Target, a bacterial GIY-YIG nuclease family protein: MKRPVIYILSNERNTVLYIGVTSNLIQRVYQHKHKTIRGFSAKYNLTKLVYFETFDDMDNAITREKRLKQWHRRWQERLIGEMNPDWRDLYFDII

Starting nanobody, numbered sequentially along its chain: EVKLVESGGGLVQPGGSLRLSCAASGGIFSLSEFGWYRQTPGKQRDLVADINKYGDTYYGDSVKGRFTISRDNTKNTVYLQMNSLKPEDTAVYYCARIDSTRQSPGARYSIYWGQGTQVTVSS

Modelled complex:
């Protein structure tokens, strides 16, 4: 069963972050990697999946996404660094 | 089972103060993130303040400088100290608890909500 997911993408150097929400993480990251999505992530080549969380419903995922977007960048980096210390591309773990 | 019980709401004059409490049971309190939200009829719940497991805090622009969120891990309680209250602060205030199944990417997160406590600021 596909679940709502919040996810964080980075560029290769981990200097720019994008936070999004989707009901199909594999497809959404694939689209980012193959540049079929216009906007901020395409402009900054944000294709590395560095973090994600799953939820039981979309409203809770959106609530979490809004909260994370308001965090200071340092707190976002600490979350990523604690949960994914090597800042690996997690996409290859979920396919 | 996770339970959240808010208390401390009430009627107060503009400029007054209230302290909301959220008593949490179940799970591991020290690993949870918490937030206070508020809602007026016909509108979506708005984030008022949040606090993560490290004690970092965030405040909505309309309450920054007037409200303080805190947590007491020994009493399993989260507080919202509300000072310099304005009529615009009138709302039902909800405690939210954010838990995960594990401390790793891809963990399942759940958000639990209390029943809410009414805060009314009127002259």
């Amino acid at each position: 069963m596909k679940r709502p997911v919040i996810y964080i993408l980075s560029n290769e150097r981990n200097t720019v972050l994008y936070i999004g929400v989707t009901s199909n993480l594999i497809q959404r990251v694939y689209q980012h990697k193959h540049k079929t999505i216009r906007g901020f992530s395409a402009k900054y080549n944000l294709t590395k999946l560095v973090y994600f969380e799953t939820f039981d419903d979309m409203d809770n995922a959106i609530t979490r996404e809004k909260r994370l977007k308001q965090w200071h960048r340092r707190w976002q980096e600490r979350l990523i660094g604690e949960m994914n210390p090597d800042w690996r591309d997690l996409y290859f773990d979920i396919i | 089972e996770v339970k959240l019980v808010e208390s401390g709401g009430g009627l107060v004059q503009p400029g007054g103060s209230l302290r909301l409490s959220c008593a949490a049971s179940g799970g591991i309190f020290s690993l949870s993130e918490f937030g206070w939200y508020r809602q007026t009829p016909g509108k979506q719940r708005d984030l008022v303040a949040d606090i993560n497991k490290y004690g970092d805090t965030y405040y909505g622009d309309s309450v920054k400088g007037r409200f303080t969120i805190s947590r007491d891990n020994t009493k399993n309680t989260v507080y919202l100290q509300m000072n310099s209250l304005k009529p615009e602060d009138t709302a039902v205030y909800y405690c939210a608890r954010i838990d995960s199944t594990r401390q790793s990417p891809g963990a399942r997160y759940s958000i639990y909500w209390g029943q809410g406590t009414q805060v009314t600021v009127s002259s």

Every structure and binding outcome here comes from computation, and nothing has been measured.

## Trial 1: positions 56, 105 and 108

The binder changes are aspartate 56 to isoleucine, proline 105 to leucine and arginine 108 to asparagine. Binder Asp56 meets target Trp75 and Arg78, Pro105 rests on target Tyr51, Met83 and Leu90, and Arg108 pairs with the target's own Asp56.

When these changes are applied, predicted binding weakens, so the starting design stays the incumbent. No reliable pose emerges. Removing salt-bridging charges may be responsible, but no single change can be blamed.

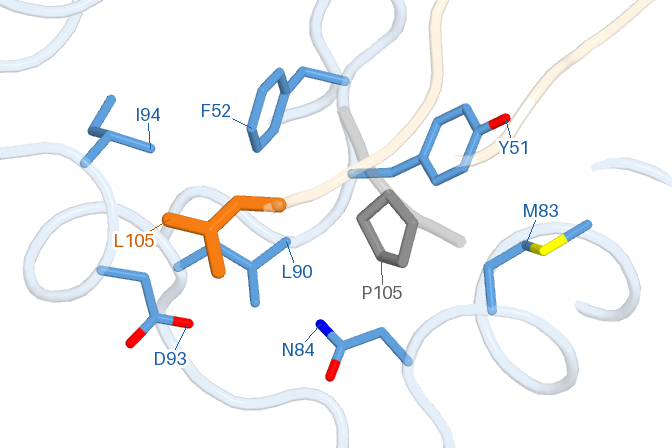
Proline 105 to leucine, overlaid on the earlier pose near target Tyr51, Met83 and Leu90, with the old side chain gray, the new one orange and target residues blue. Each close-up shows one of several predicted models, with close polar atoms joined by dashes; the description keeps to bonds found in a majority of the models.

## Trial 2: position 33

The change is glutamate 33 to glutamine, in CDR1. Glu33 forms salt bridges with target Arg64 and Arg67 and lies against target Trp71.

For this binder, predicted association is disfavored relative to the incumbent. Its placement is uncertain, but glutamine keeps glutamate's shape without its charge, suggesting that these arginines favor an acidic neighbor.

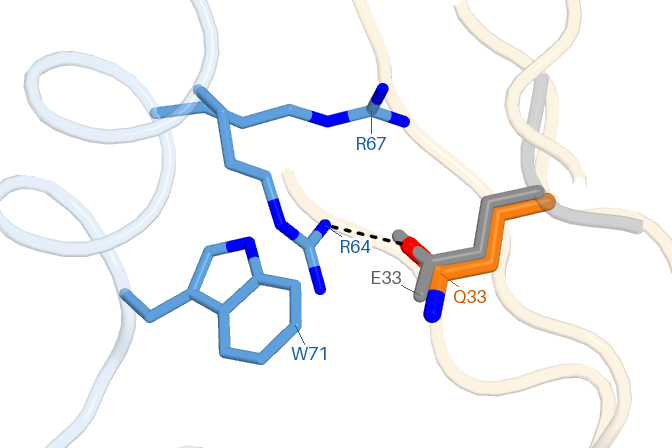
Glutamate 33 to glutamine, beside target Arg64, Arg67 and Trp71.

## Trial 3: position 111

This trial changes isoleucine 111 to aspartate, where CDR3 leans on target Asn60 and Thr63.

Binding would probably be compromised, and the change is dropped. The variant cannot be placed with confidence. Aspartate plausibly offers less packing surface and is costly to withdraw from water.

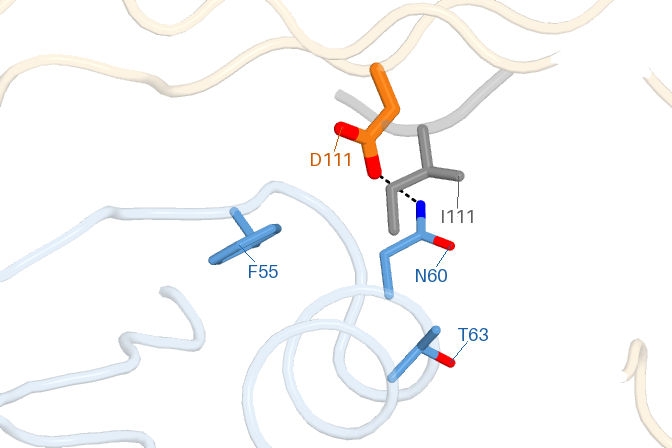
Isoleucine 111 to aspartate, near target Phe55, Asn60 and Thr63.

## Trial 4: position 52

The change is asparagine 52 to leucine, in CDR2. Asn52 only grazes target Arg67 and Arg78.

The modeled complex suggests tighter binding, and this variant becomes the incumbent. Leu52 settles against target Trp71 and Trp75, whose rings probably suit a nonpolar partner better than an amide. Binder Tyr54 gains packing against target Glu82, while binder Ile51 loses its backbone hydrogen bond to target Arg67.

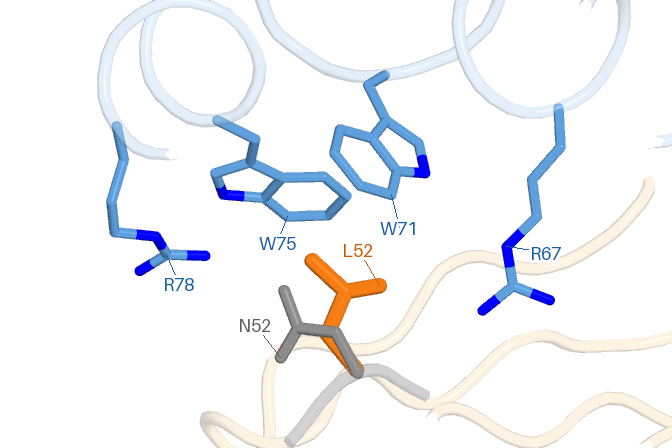
Asparagine 52 to leucine, among target Arg67, Trp71, Trp75 and Arg78.

## Trial 5: position 56

The binder change is aspartate 56 to leucine. This aspartate lies against target Trp75, hydrogen bonds to it and forms a salt bridge with target Arg78.

With leucine in place, binding is expected to weaken, and the incumbent stays. Leu56 touches Arg78 but gives up the Trp75 contacts and the charge pairing, a likely cause. A new hydrogen bond from binder Gln44 to target Lys66 does not compensate.

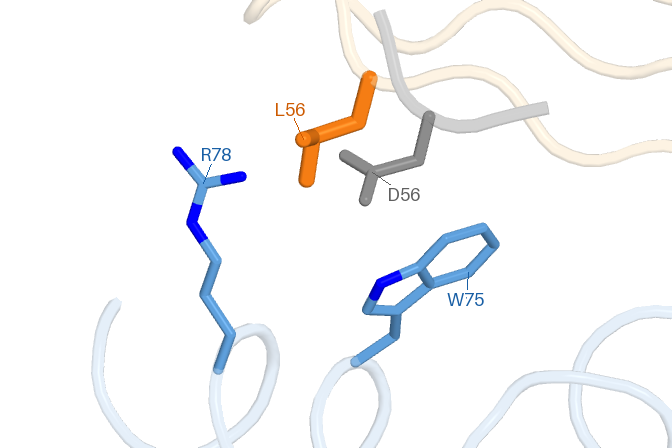
Aspartate 56 to leucine, beside target Trp75 and Arg78.

## Trial 6: positions 105 and 109

The CDR3 changes are proline 105 to isoleucine and tyrosine 109 to isoleucine. Pro105 touches target Met83 and Leu90. Tyr109 hydrogen bonds to target Tyr51 and Glu53, packs against Glu53, Phe55 and Arg64, and pairs backbones with Thr54.

Predicted association is favored over the incumbent, and both changes are kept. Ile105 moves to target Phe52 and Asp93, while Ile109 retains the Glu53 and Phe55 packing and the backbone bond. Binder Gln103, Gly106 and Ile111 lose contacts, so the loop may be settling differently. This trial alone cannot apportion the credit.

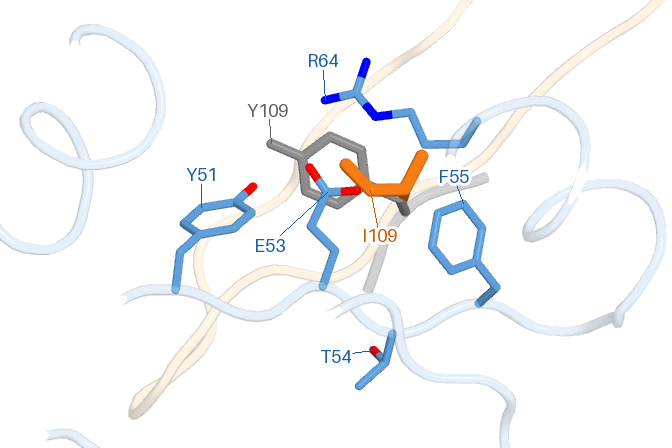
Tyrosine 109 to isoleucine, near target Glu53, Thr54 and Phe55.

## Trial 7: positions 98 and 102

CDR3 takes isoleucine 98 to phenylalanine and arginine 102 to glycine. Ile98 scarcely reaches target Arg64 and Arg67, while Arg102 rests on target Met83 and hydrogen bonds to its backbone.

Computed binding deteriorates versus the incumbent, and neither change is kept. Phe98 presses against target Thr63, Arg64 and Arg67, and Gly102 has no lasting contact. Crowding, the lost arginine contacts or a floppier loop could each contribute.

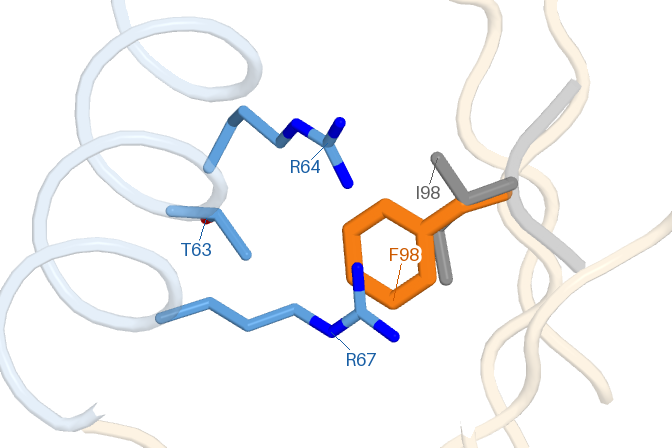
Isoleucine 98 to phenylalanine, facing target Thr63, Arg64 and Arg67.

## Trial 8: positions 33 and 109

The binder changes are glutamate 33 to isoleucine and isoleucine 109 to tyrosine. Glu33 engages target Arg64, Arg67 and Trp71, and Ile109 lies along target Glu53, Thr54 and Phe55.

If both were made, binding would probably be badly compromised, so the incumbent stands. There is no dependable pose to interpret. Losing the acid may hurt, as in trial 2, but the tyrosine could also contribute.

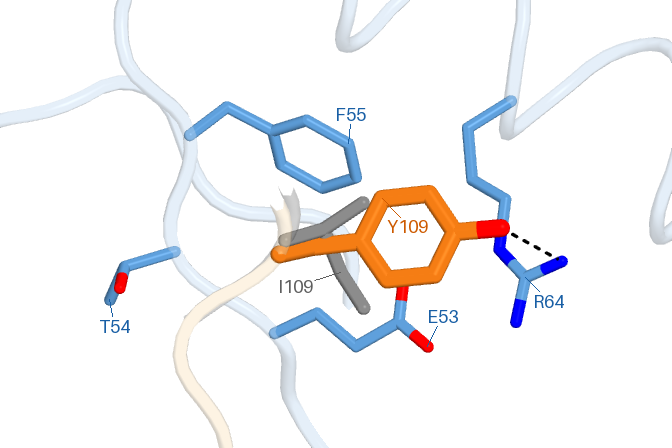
Isoleucine 109 to tyrosine, near target Glu53, Thr54, Phe55 and Arg64.

## Trial 9: position 33

The binder change is glutamate 33 to aspartate, shortening the side chain that pairs with target Arg64 and Arg67 and touches Trp71.

The model suggests that this tightens binding, and Asp33 joins the incumbent. It only brushes Arg64 and Trp71, and binder Tyr54 loses its packing against target Glu82. The negative charge remains, but the contacts do not explain the gain.

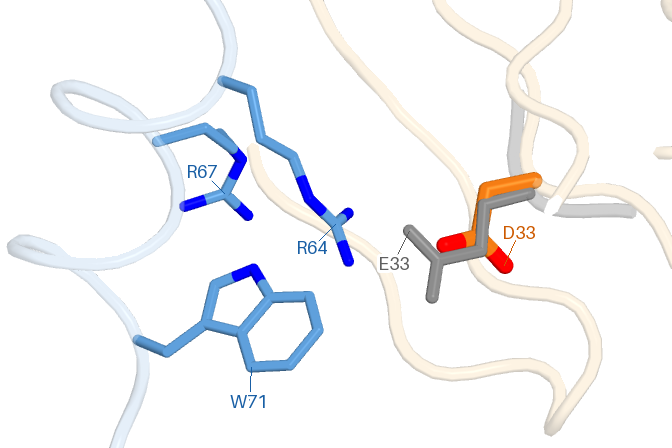
Glutamate 33 to aspartate, beside target Arg64, Arg67 and Trp71.

## Trial 10: position 33

This trial changes binder aspartate 33 to phenylalanine. Asp33 sits just within reach of target Arg64 and Trp71.

When this change is applied, predicted binding weakens sharply, and Asp33 stays. Phe33 lies against Trp71, and binder Arg102 loses a hydrogen bond to the backbone of target Glu82. Aromatic packing seems a poor substitute for negative charge near the arginines.

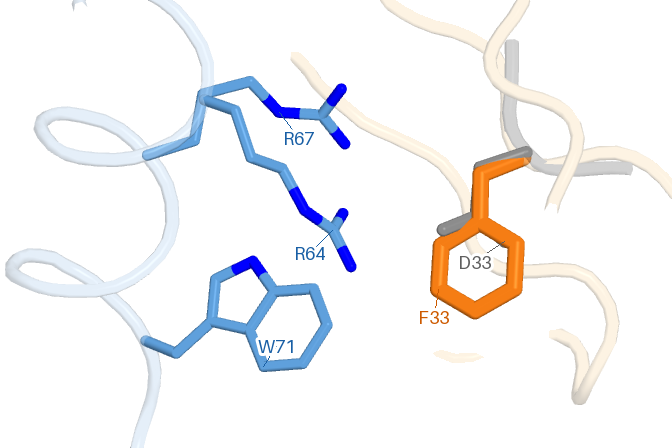
Aspartate 33 to phenylalanine, beside target Arg64, Arg67 and Trp71.

## Trial 11: position 109

The binder change is isoleucine 109 to tyrosine, on its own. Ile109 contacts target Glu53 and Phe55 and pairs backbones with Thr54.

Predicted association is strongly disfavored relative to the incumbent, which keeps Ile109. Tyr109 preserves those contacts and adds hydrogen bonds to target Tyr51 and Arg64, while binder Asp33 gains a salt bridge to target Arg67 and binder Tyr58 loses its packing there. The contacts leave the drop unexplained, but the result supports a role for Ile109 in trial 6.

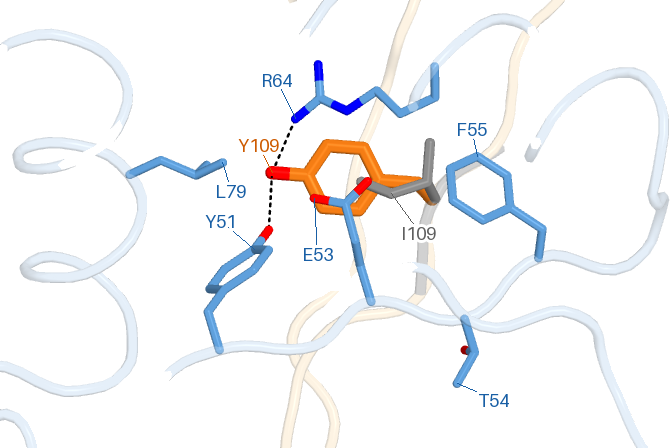
Isoleucine 109 to tyrosine, among target Tyr51, Glu53, Phe55 and Arg64.

## Trial 12: position 57

The change is threonine 57 to histidine, at a CDR2 position in marginal contact with target Trp75.

Computed binding holds about steady versus the incumbent, and Thr57 stays. His57 is just as peripheral, which probably explains the indifference.

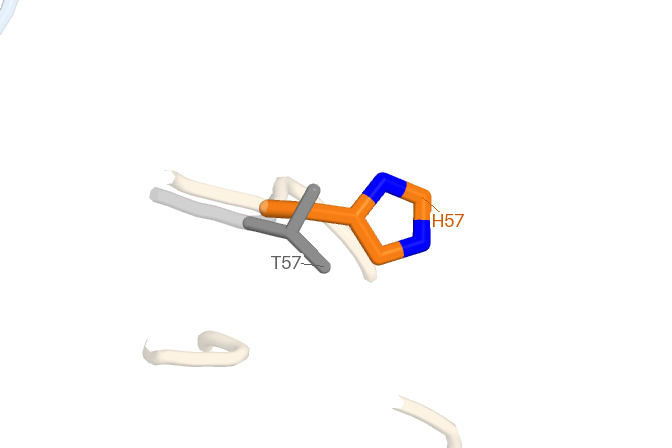
Threonine 57 to histidine, with no target residue close enough to draw.

## Trial 13: position 105

The change is isoleucine 105 to tyrosine, where CDR3 rests on target Phe52 and Asp93.

Binding would probably be little affected, and the incumbent keeps Ile105. Tyr105 holds the same partners and also reaches target Ile94. The site appears to accept a larger side chain without rewarding it.

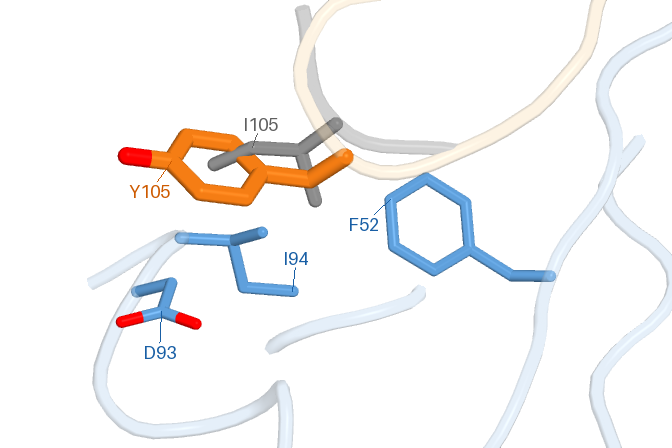
Isoleucine 105 to tyrosine, against target Phe52, Asp93 and Ile94.

## Trial 14: positions 50, 54 and 58

CDR2 takes aspartate 50 to glutamate, tyrosine 54 to tryptophan and tyrosine 58 to threonine. Asp50 forms a salt bridge with target Arg67, which Tyr58 also touches. Tyr54 lies on target Arg78 and hydrogen bonds to Glu82.

The modeled complex points to tighter binding, and all three changes enter the incumbent. Glu50 keeps the salt bridge and adds a hydrogen bond to target Trp71. Trp54 spreads across target Trp71, Arg78, Leu79 and Glu82, while Thr58 makes little contact. Binder Asp33 gains a salt bridge to target Arg64. The longer acid and broader ring may both help, but no change is isolated.

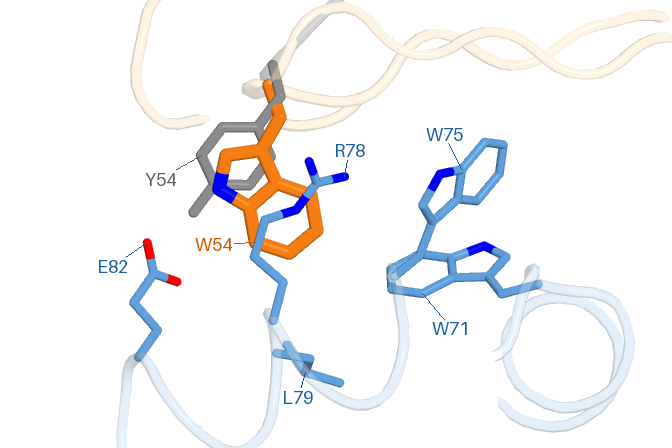
Tyrosine 54 to tryptophan, among target Trp71, Arg78, Leu79 and Glu82.

## Trial 15: position 56

The binder change is aspartate 56 to phenylalanine. The aspartate still packs and hydrogen bonds with target Trp75 and pairs with Arg78.

With this change, binding is expected to persist about unchanged, and the aspartate stays. Phe56 lies against Trp75, as binder Trp54 now does too. This packing may offset the lost polar bonds, whereas leucine, tried in an earlier incumbent, lost Trp75 as well.

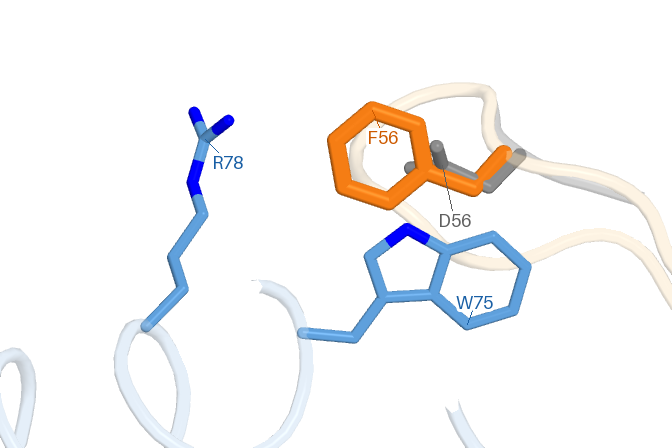
Aspartate 56 to phenylalanine, beside target Trp75 and Arg78.

## Trial 16: positions 54 and 105

The binder changes are tryptophan 54 to isoleucine and isoleucine 105 to glutamine. Trp54 covers target Trp71, Arg78, Leu79 and Glu82, and Ile105 touches target Phe52, Asp93 and Ile94.

Predicted association is on par with the incumbent, and neither change is adopted. Ile54 retains only Arg78, while Gln105 keeps Phe52 and Ile94 and hydrogen bonds to the Asp93 backbone. Both positions may be tolerant, or a loss and a gain may cancel.

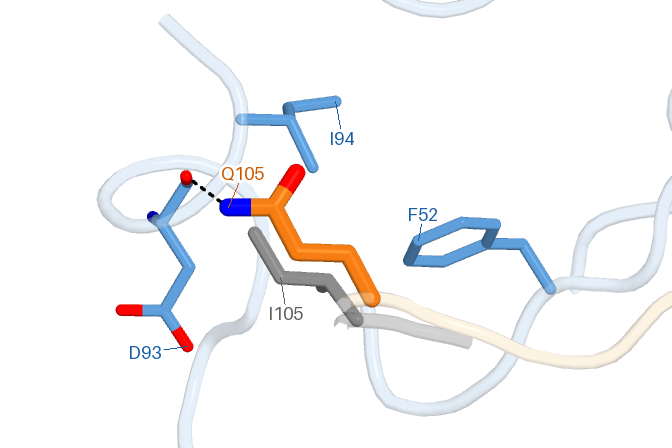
Isoleucine 105 to glutamine, against target Phe52, Asp93 and Ile94.

## Trial 17: position 98

The binder change is isoleucine 98 to tryptophan. Ile98 only skims target Arg64.

Computed binding deteriorates versus the incumbent, and Ile98 stays. Trp98 contacts target Thr63, Arg64 and Arg67, but binder Leu47 loses target Arg67 and binder Trp113 loses target Asn60 and Thr63. A large ring here probably crowds the interface, which also fits trial 7.

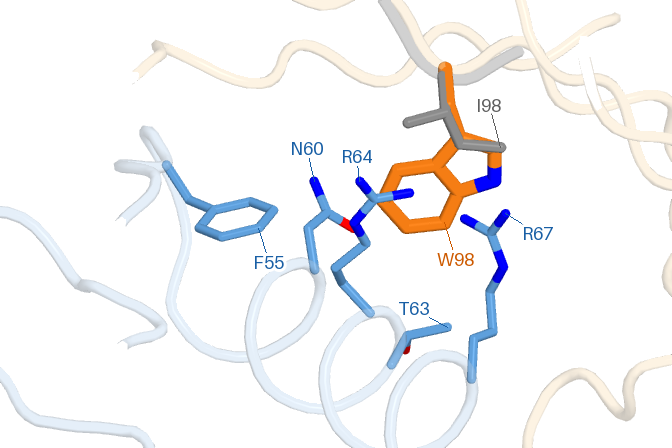
Isoleucine 98 to tryptophan, facing target Asn60, Thr63, Arg64 and Arg67.

## What the predictions favor

The best design is the incumbent from trial 14, which has a confidently modeled interface and is predicted to bind far better than the start. It carries Asp33, Glu50, Leu52, Trp54, Thr58, Ile105 and Ile109.

Final sequence: EVKLVESGGGLVQPGGSLRLSCAASGGIFSLSDFGWYRQTPGKQRDLVAEILKWGDTTYGDSVKGRFTISRDNTKNTVYLQMNSLKPEDTAVYYCARIDSTRQSIGARISIYWGQGTQVTVSS

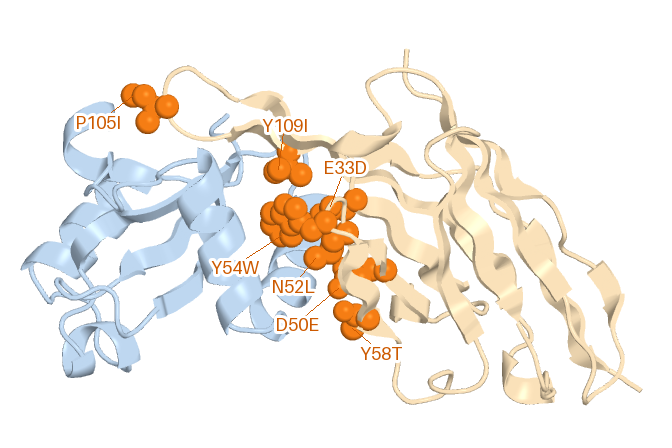
The final complex, with the target pale blue, the binder pale orange and side chains that differ from the start as orange spheres.

Along the target's helices, the predictions favor acids near arginines and nonpolar packing against tryptophans. Binder Asp33 and Glu50 face target Arg64 and Arg67, and binder Leu52 covers target Trp71 and Trp75. Binder Trp54 extends that patch, though its own contribution is unresolved, and binder Lys53 pairs with target Glu82. At binder position 56, aspartate and phenylalanine fare alike, both staying in touch with target Trp75.

Along the target strand from Phe52 to Thr54, binder Ala107 and Ile109 supply backbone hydrogen bonds, with isoleucine strongly preferred to tyrosine at 109. Nonpolar binder Ile111 and framework Tyr37, Leu47 and Trp113 meet the neighboring helix. Binder positions 57 and 105 appear tolerant.

The predictions disfavor a neutral residue at binder position 33, leucine at 56, aspartate at 111 and bulky aromatics at 98. Added contacts alone are a poor guide, since Trp98 and Tyr109 each touch more of the target yet lower predicted binding.